The starting design is an antibody Fv against the ribosomal silencing factor RsfS from Chloroflexota.

Target sequence: MNQDTPTAAIARRIVEILEEHKGEDILFLDVSEQVDFTDYFIIVSATSDRMIQALADAVQDKIRDEFKLHSKLQGVSGGGWTLIDLGDIVVHIFSPERREFYDLESLWKEAKTLLRIQ

Starting design: VH: EVQLVQSGAEVKKPGESLKISCKGSGYTFTLGAFGWVRQMPGKGLEWMGIIFNDGSDTRYSPSFQGQVTISADKSITTAYLQWSSLKASDTAMYYCARSDRGIPLAYWGQGTLVTVSS VL: DIVMTQTPLSSPVTLGQPASISCRSSQSDVALPLIARISWLQQRPGQPPRLLIYDVSNRASGVPDRFSGSGAGTDFTLKISRVEAEDVGVYYCMQSTEQPYTFGGGTKVEIK

The predicted pose of the binder on its target:
């Protein structure tokens, strides 16, 4: 299966990390047929800015420790959205309100959903 | 039906203050935001900034940061654009716009013409 | 800031013929990939802007199907399959992928 690639295994591990750290409504997408710049999106909700930071830190630290991969964090001005750029994987951590406002899920509605965890 | 109704045209002198308004109704996406757009006479469109549904999260284009204040009432049904001291260069048409899910400038008001002259 | 470059500046068109308007975004760095949130606005003479197309190709409610959007990467196009008299006005592309939101310079469509 294409989902057994090293990149896919890393993405699945990120989903596990997010779930272990109480990330909510996790959506794992294969966007490789829709865009050139990455293969996977992971979208997750966090109930506070502090929780967003905690999830971002957990993903960055564990992926660096386990896979020796470094990542870049970016935020949208004014909070409520943090992006972790791992190159072939992009993780979007939102407050619930900003997740609805930006509605990235509709933008990528033709992408293959690999997993959804409520 | 979504409607955005802006306050009437204004004729002002340099140095005067001004607050114009935009009242929205009929939208179903209650997490939406109001944006303000300037159109100088004979020119294109310039995004000024946006105020999110909580009323406290306001974001400005760098070109307008510190030049105007964007605010809203408690129910976030009326947005305001305010100058503490108008300049002749503030003469323009000012539009408000309201977001829909994933679409930050989905619905537009009729515009407010502001004329600043001695 | 993402710069939106719009061509042509003016598009005189014979009634009933197609029109095509191009918009090119400057490339953002890798942190916020690619502008997929491209909108097209119509501003008829003396009227406020009106949303025609969002997210590259989706028609807004009430917009006739003679309007279509397409594009990928940094290059986007608005097409009007058969220009009607009511289509006269200025058309703007806009990106809303990142703030500040930015507009193209406008294309004036007029009947020749």
């Amino acid at each position: 299966m294409n989902q057994d690639t090293p990149t896919a295994a890393i993405a699945r591990r990120i989903v596990e990390i997010l779930e272990e750290h109480k990330g909510e409504d996790i959506l794992f997408l294969d966007v490789s047929e829709q865009v050139d710049f990455t293969d996977y999106f992971i979208i997750v909700s966090a109930t506070s800015d502090r929780m967003i930071q905690a999830l971002a830190d957990a993903v960055q630290d564990k992926i660096r420790d386990e896979f020796k991969l470094h990542s870049k964090l970016q935020g949208v001005s004014g909070g409520g959205w943090t992006l972790i750029d791992l190159g072939d994987i992009v993780v979007h951590i939102f407050s619930p309100e900003r997740r609805e406002f930006y509605d990235l899920e509709s933008l990528w509605k033709e992408a293959k959903t690999l997993l959804r965890i409520q | 039906e979504v409607q955005l109704v802006q306050s009437g045209a204004e004729v002002k002198k340099p140095g005067e203050s001004l607050k114009i308004s935009c009242k929205g109704s009929g939208y179903t996406f209650t997490l939406g935001a109001f944006g303000w757009v300037r159109q100088m006479p004979g020119k294109g469109l310039e995004w000024m900034g946006i105020i999110f549904n909580d009323g406290s999260d306001t974001r400005y284009s760098p070109s307008f940061q510190g030049q105007v204040t964007i605010s809203a009432d408690k129910s976030i049904t009326t947005a305001y654009l305010q100058w503490s001291s108008l300049k002749a260069s503030d003469t323009a048409m000012y539009y408000c716009a309201r977001s829909d899910r994933g679409i930050p400038l989905a619905y537009w008001g009729q515009g407010t013409l502001v004329t600043v002259s001695s | 800031d993402i710069v939106m470059t719009q061509t042509p500046l003016s598009s005189p068109v014979t009634l009933g013929q197609p029109a095509s308007i191009s918009c090119r975004s400057s490339q953002s760095d890798v942190a916020l990939p690619l502008i997929a949130r491209i909108s097209w606005l119509q501003q008829r003479p003396g009227q406020p802007p009106r949303l025609l197309i969002y997210d590259v190709s989706n028609r807004a409610s009430g917009v006739p199907d003679r309007f279509s959007g397409s594009g990928a990467g940094t290059d986007f196009t608005l097409k009007i399959s058969r220009v009607e008299a009511e289509d006269v006005g200025v058309y703007y592309c806009m990106q809303s992928t990142e703030q500040p939101y930015t507009f193209g310079g406008g294309t004036k469509v007029e009947i020749k």

All structures and outcomes here are computed predictions, untested by experiment. Binder residues are marked HC (heavy chain) or LC (light chain) and numbered sequentially along each chain; unmarked residues belong to the target.

HC Phe29, HC Ala33, HC Phe52 and HC Ser99 surround the target's helical Phe101, which forms a backbone hydrogen bond with HC Gly102. Salt bridges join HC Asp57 to Arg98 and HC Arg101 to Glu100, while HC Arg59 hydrogen-bonds to the loop backbone at Ser77 and Gly79. The light chain rests against Phe37 and Leu107.

## Mutant 1: CDR-H2

HC N53S, D54G and R59K score far below the starting design. HC Asn53 and HC Asp54 only graze Arg98, so the likelier cost lies at HC Arg59, whose branched tip can span backbone carbonyls more readily than lysine. The mutant has no reliable pose to confirm this.

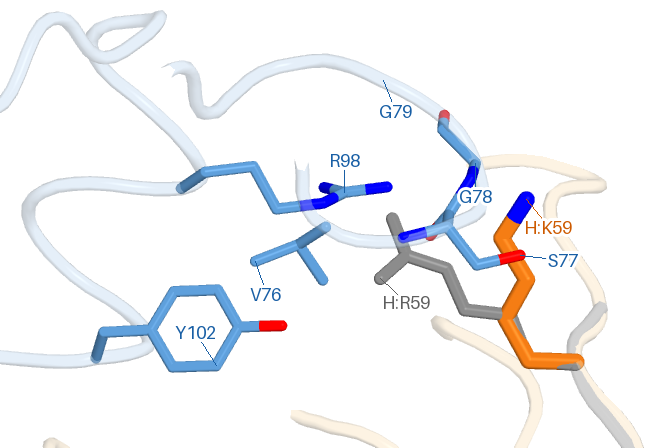
HC R59K, overlaid on the earlier pose, is shown with the old side chain gray, the new one orange, and target residues including Ser77, Gly79 and Arg98 blue. Only one of the repeated predictions is pictured each time, with dashes for its possible hydrogen bonds; only those that persist from model to model count as bonds in the text.

## Mutant 2: CDR-H3 and L1

HC P104L with LC D29N is predicted to bind more weakly than the start. HC Pro104 only brushes Phe101, LC Asp29 has no consistent partner, and the mutant cannot be placed with confidence. The contacts do not explain the loss, though proline may help shape the loop.

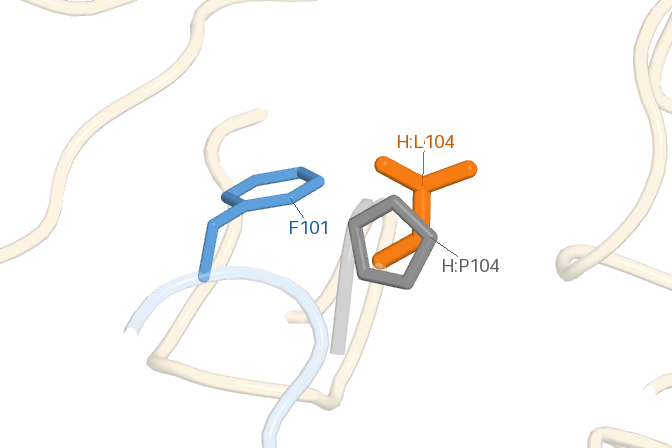
HC P104L is shown with target Phe101.

## Mutant 3: CDR-H2 and H3

HC F52M, D57T, R59K and R101N are predicted to destabilize the complex greatly. They remove the aromatic ring lying against Arg98 and Phe101, the charges paired with Arg98 and Glu100, and the arginine holding the Ser77 loop. No dependable pose emerges, and any of these losses could contribute.

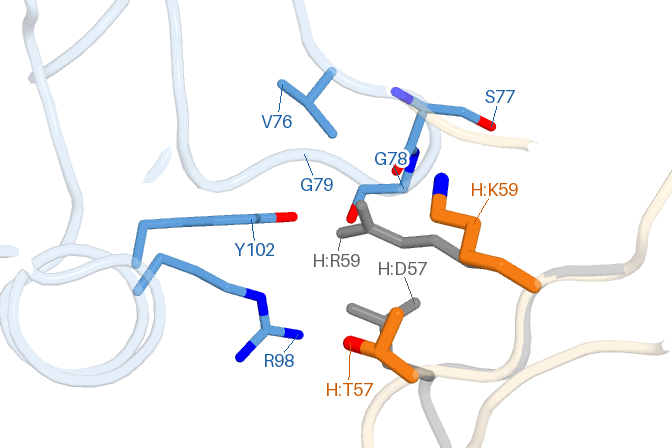
HC R59K and D57T are overlaid on the earlier pose, with target Ser77, Gly79 and Arg98.

## Mutant 4: CDR-H2 and L2

HC I50T and R59K with LC N58H are far inferior to the start by the score. HC Ile50 has only marginal contact with Phe101, and LC Asn58 has no regular target contact. The new pose is uncertain, but another large loss involving HC R59K suggests that positive charge alone is insufficient there, although that mutation is never tested alone.

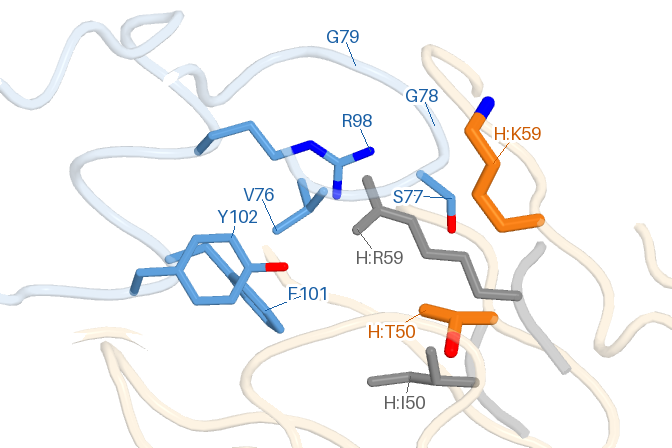
HC R59K and I50T appear with target Ser77, Gly79, Arg98 and Phe101.

## Mutant 5: CDR-H3 and L1

HC R101K with LC P33R scores far above the start and becomes the working design. Where LC Pro33 simply rests on Phe37, arginine forms a salt bridge with Asp85 and hydrogen-bonds to the backbone of Phe37 and Gly87. Neighbouring LC Leu34 also gains contact with Trp81.

HC Lys101 stays against Glu100 and Asp103 but lacks the earlier salt bridge. The gain therefore probably comes from LC Arg33, whose charge and hydrogen-bond donors suit an acid surrounded by accessible backbone.

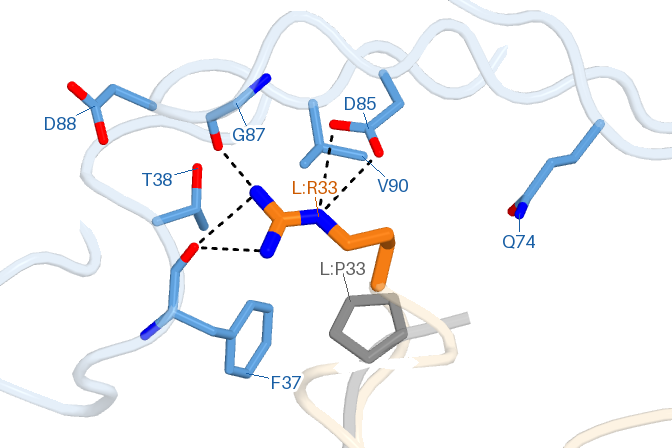
LC P33R is shown with target Phe37, Asp85 and Gly87.

## Mutant 6: CDR-H2, H3 and L1

HC D57L and K101R with LC R37L are predicted to bind far more weakly than the working design. Leucine can reproduce neither the salt bridge from HC Asp57 to Arg98 nor the hydrogen bond from LC Arg37 to the Tyr102 backbone. Those losses seem likelier causes than the return of HC Arg101, though the mutant's pose is unresolved.

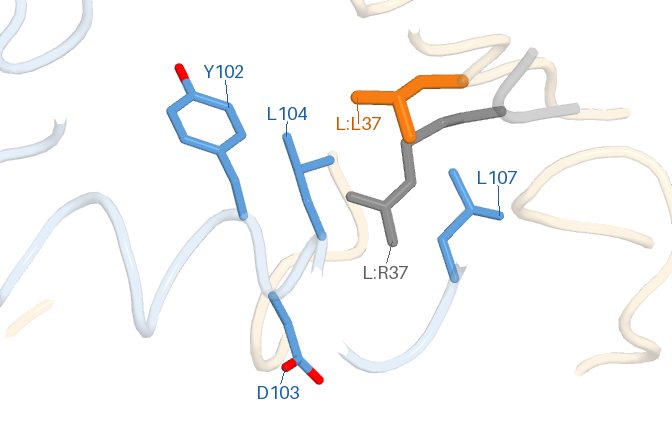
LC R37L appears with target Tyr102, Asp103 and Leu107.

## Mutant 7: CDR-H1 and L2

HC A33L with LC D55Y scores far below the working design. HC Ala33 already touches Phe101, and LC Asp55 touches Leu107. Larger side chains may crowd either site, but there is no trustworthy pose in which to check.

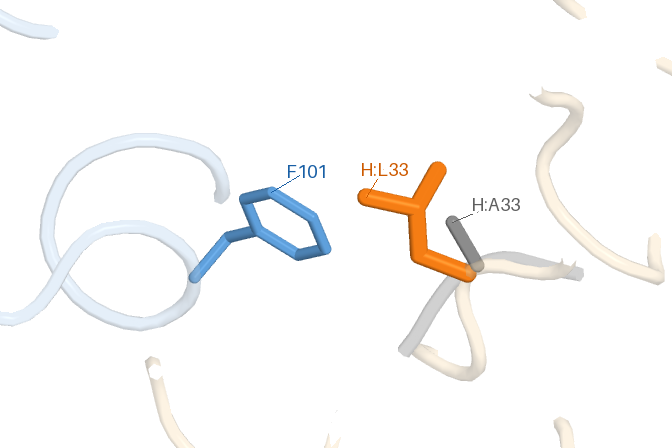
HC A33L is overlaid on the earlier pose, with target Phe101.

## Mutant 8: CDR-H2 and L1

HC N53D and R59Y with LC I35F and R37K are predicted to destabilize the complex. HC Tyr59 leans on Gly78 without arginine's hydrogen bond to Gly79, and LC Phe35 meets Trp81 and Leu104 instead of Leu107 and Trp108. LC Lys37 keeps the Tyr102 bond but leaves Leu107, while HC Asp53 makes no lasting contact.

The pose shifts, and LC Arg33 loses its Asp85 salt bridge and Phe37 hydrogen bond. Part of the cost may thus arise at an unmutated residue.

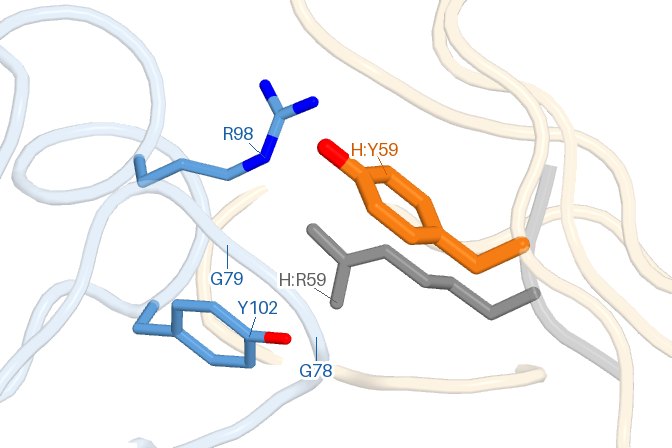
HC R59Y is shown with target Gly78, Gly79, Arg98 and Tyr102.

## Mutant 9: CDR-H1, H3, L1 and L3

HC L31S and K101R with LC I35V and Q99L are predicted to bind more tightly, and all enter the working design. HC Ser31 gives up leucine's contact with Glu97 but hydrogen-bonds to Glu100, and HC Arg101 restores the salt bridge to that same acid.

LC Val35 keeps Trp108 and trades Leu107 for Phe37. LC Leu99 lies against Ser77 and bonds to it through its own backbone, where glutamine only skims Tyr102. Together these changes appear to outweigh the loss of contact between HC Phe29 and Phe101.

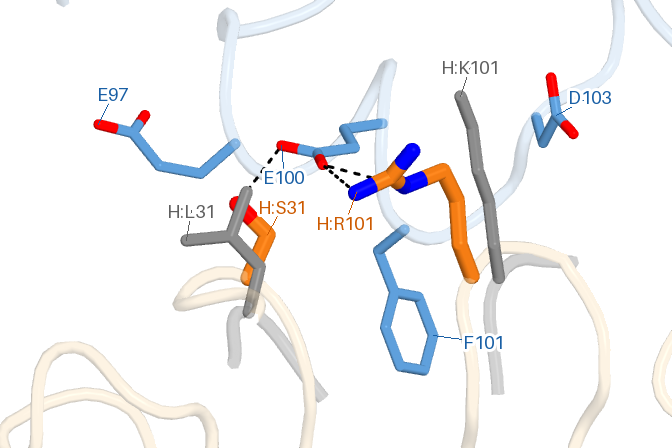
HC K101R and L31S appear with target Glu97, Glu100, Phe101 and Asp103.

## Mutant 10: CDR-H1, H2 and L1

HC S31A and N53D with LC L32N are superior by the score and are carried forward. HC Ala31 gives up the Glu100 hydrogen bond, HC Asp53 has no steady partner, and LC Asn32 exchanges a faint contact with Phe37 for equally faint ones with Gln74 and Leu83. Elsewhere, HC Phe29 regains Phe101 while HC Arg101 eases away from Glu100. The recovered aromatic contact may help, but the mutated residues' own contacts do not explain the gain.

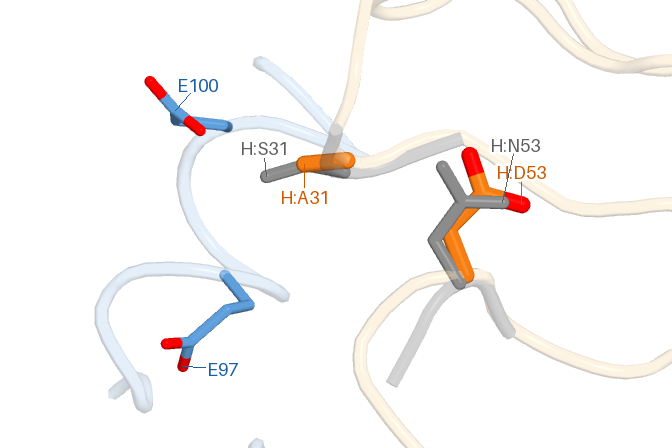
HC S31A and N53D are shown with target Glu97 and Glu100.

## Mutant 11: CDR-H1, L1 and L3

HC G32M with LC R33M and E98H scores far below the new working design. LC Met33 lies along Leu83, Asp85 and Val90 but cannot supply arginine's salt bridge or hydrogen bonds, which suggests that filling this space is not enough.

HC Met32 presses on Glu100 and Phe101, apparently displacing HC Phe29 from both, and HC Arg59 loses its Ser77 bond. LC His98 gives up only light contacts with Val76 and Ser77.

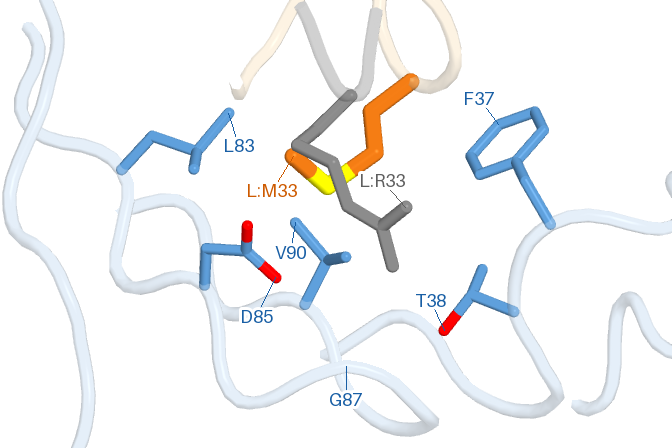
LC R33M appears with target Phe37, Leu83, Asp85, Gly87 and Val90.

## Mutant 12: CDR-H3 and L1

Much weaker binding is predicted for HC G102R with LC D29T and L34Y. HC Gly102 bonds backbone to backbone with Phe101, where a long side chain may not fit, and tyrosine may be too large for the place LC Leu34 fills against Trp81 and Leu83. Replacing LC Asp29, which touches Phe37, could ease repulsion from Asp36, but without a credible pose any benefit remains speculative.

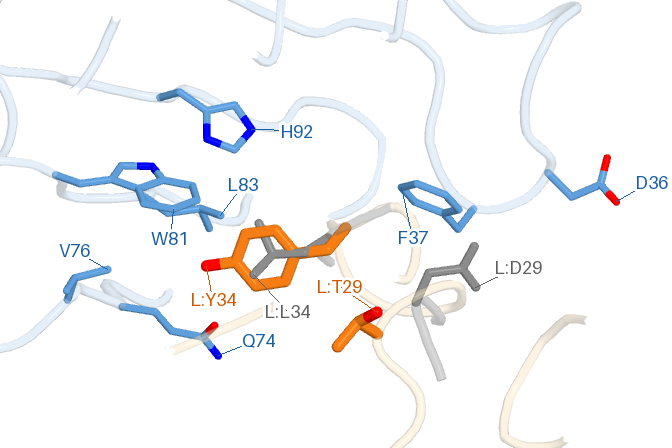
LC L34Y and D29T are shown with target Asp36, Phe37, Trp81 and Leu83.

## Mutant 13: CDR-H3, L2 and L3

HC S99T with LC D55N and Y101N is inferior by the score. HC Thr99 and LC Asn55 retain their respective contacts with Phe101 and Leu107, while LC Asn101 loses tyrosine's glancing contact with Phe101. The cost may be indirect, since HC Phe29 leaves Phe101 and HC Arg59 loses its Gly79 bond.

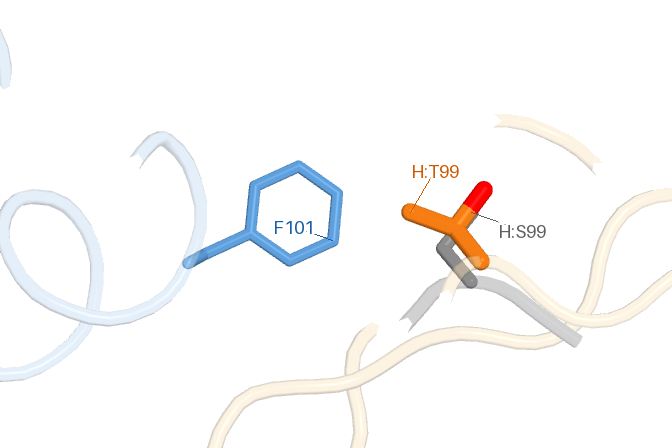
HC S99T appears with target Phe101.

## Mutant 14: CDR-L1

LC V30I and L34K score below the working design. LC Ile30 makes fuller contact with Phe37 than valine does. LC Lys34 still reaches Trp81 and Leu83, but its charge probably suits this hydrophobic surface poorly. HC Phe29 also loses Phe101, and LC Leu99 loses its Ser77 hydrogen bond.

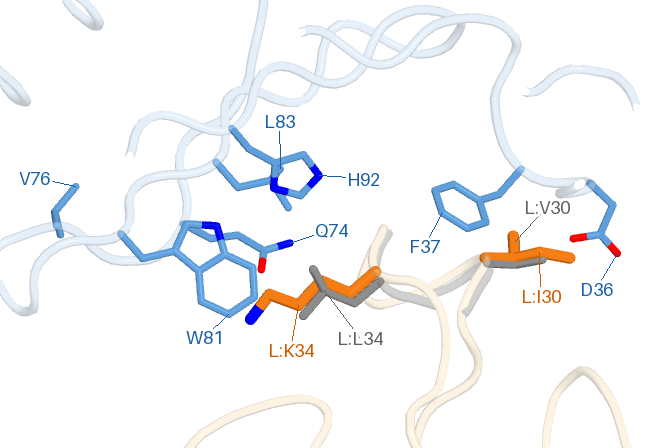
LC L34K and V30I are shown with target Phe37, Trp81 and Leu83.

## Mutant 15: CDR-H1, L1 and L3

HC A33G with LC N32L, L34P and T97N is predicted to destabilize the complex severely. HC Gly33 lacks the methyl group that meets Phe101, and LC Pro34 leaves Trp81 and Leu83 for Phe37. LC Leu32 reaches Leu104, while LC Asn97 remains at the fringe of Trp81. Proline may reshape the loop, as LC Arg33 loses its Phe37 hydrogen bond. HC Phe29 also parts from Glu100 and Phe101.

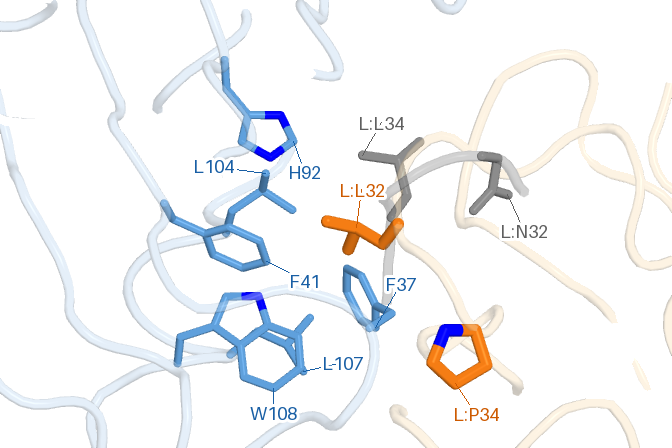
LC L34P and N32L are shown with the old binder overlaid on the new pose, alongside target Phe37, Leu104 and Trp108.

## The final design

Mutant 10 is the best of the series, scoring far above the start with a confidently predicted interface. It differs from the start by HC L31A and N53D and LC L32N, P33R, I35V and Q99L.

Final sequence: VH: EVQLVQSGAEVKKPGESLKISCKGSGYTFTAGAFGWVRQMPGKGLEWMGIIFDDGSDTRYSPSFQGQVTISADKSITTAYLQWSSLKASDTAMYYCARSDRGIPLAYWGQGTLVTVSS VL: DIVMTQTPLSSPVTLGQPASISCRSSQSDVANRLVARISWLQQRPGQPPRLLIYDVSNRASGVPDRFSGSGAGTDFTLKISRVEAEDVGVYYCMQSTELPYTFGGGTKVEIK

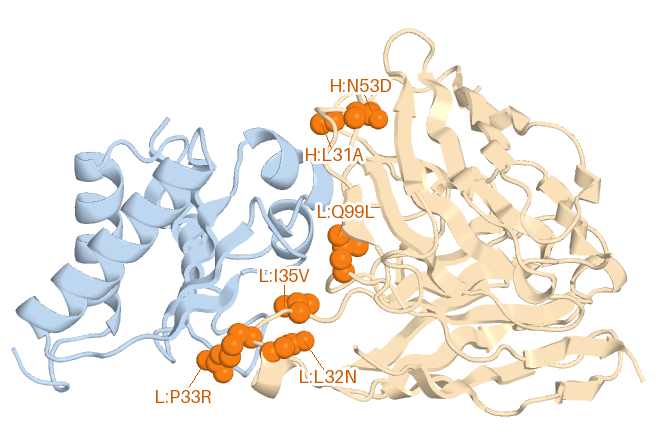
The final complex is shown with the target pale blue, the binder pale orange, and side chains that differ from the start as orange spheres.

## What the target wants

Because every mutant combines mutations, preferences at single positions are inferences. Around Phe101, the predictions favor aromatic HC Phe29 and HC Phe52 alongside small HC Ala33, HC Ser99 and HC Gly102. Acidic HC Asp54 and HC Asp57 complement Arg98, while HC position 101 accepts arginine or lysine.

They also favor arginine where target backbone is accessible: HC Arg59 at Ser77 and Gly79, LC Arg37 at Tyr102, and especially LC Arg33 at Phe37 and Gly87, where it also pairs with Asp85. Modest aliphatic side chains suit the hydrophobic surface, with LC Leu34 on Trp81 and Leu83 and LC Val35 on Phe37 and Trp108.

The predictions argue against replacing those backbone-binding arginines, removing the acid at HC position 57, enlarging the small residues around Phe101, or putting a charge, a bulky ring or proline at LC position 34.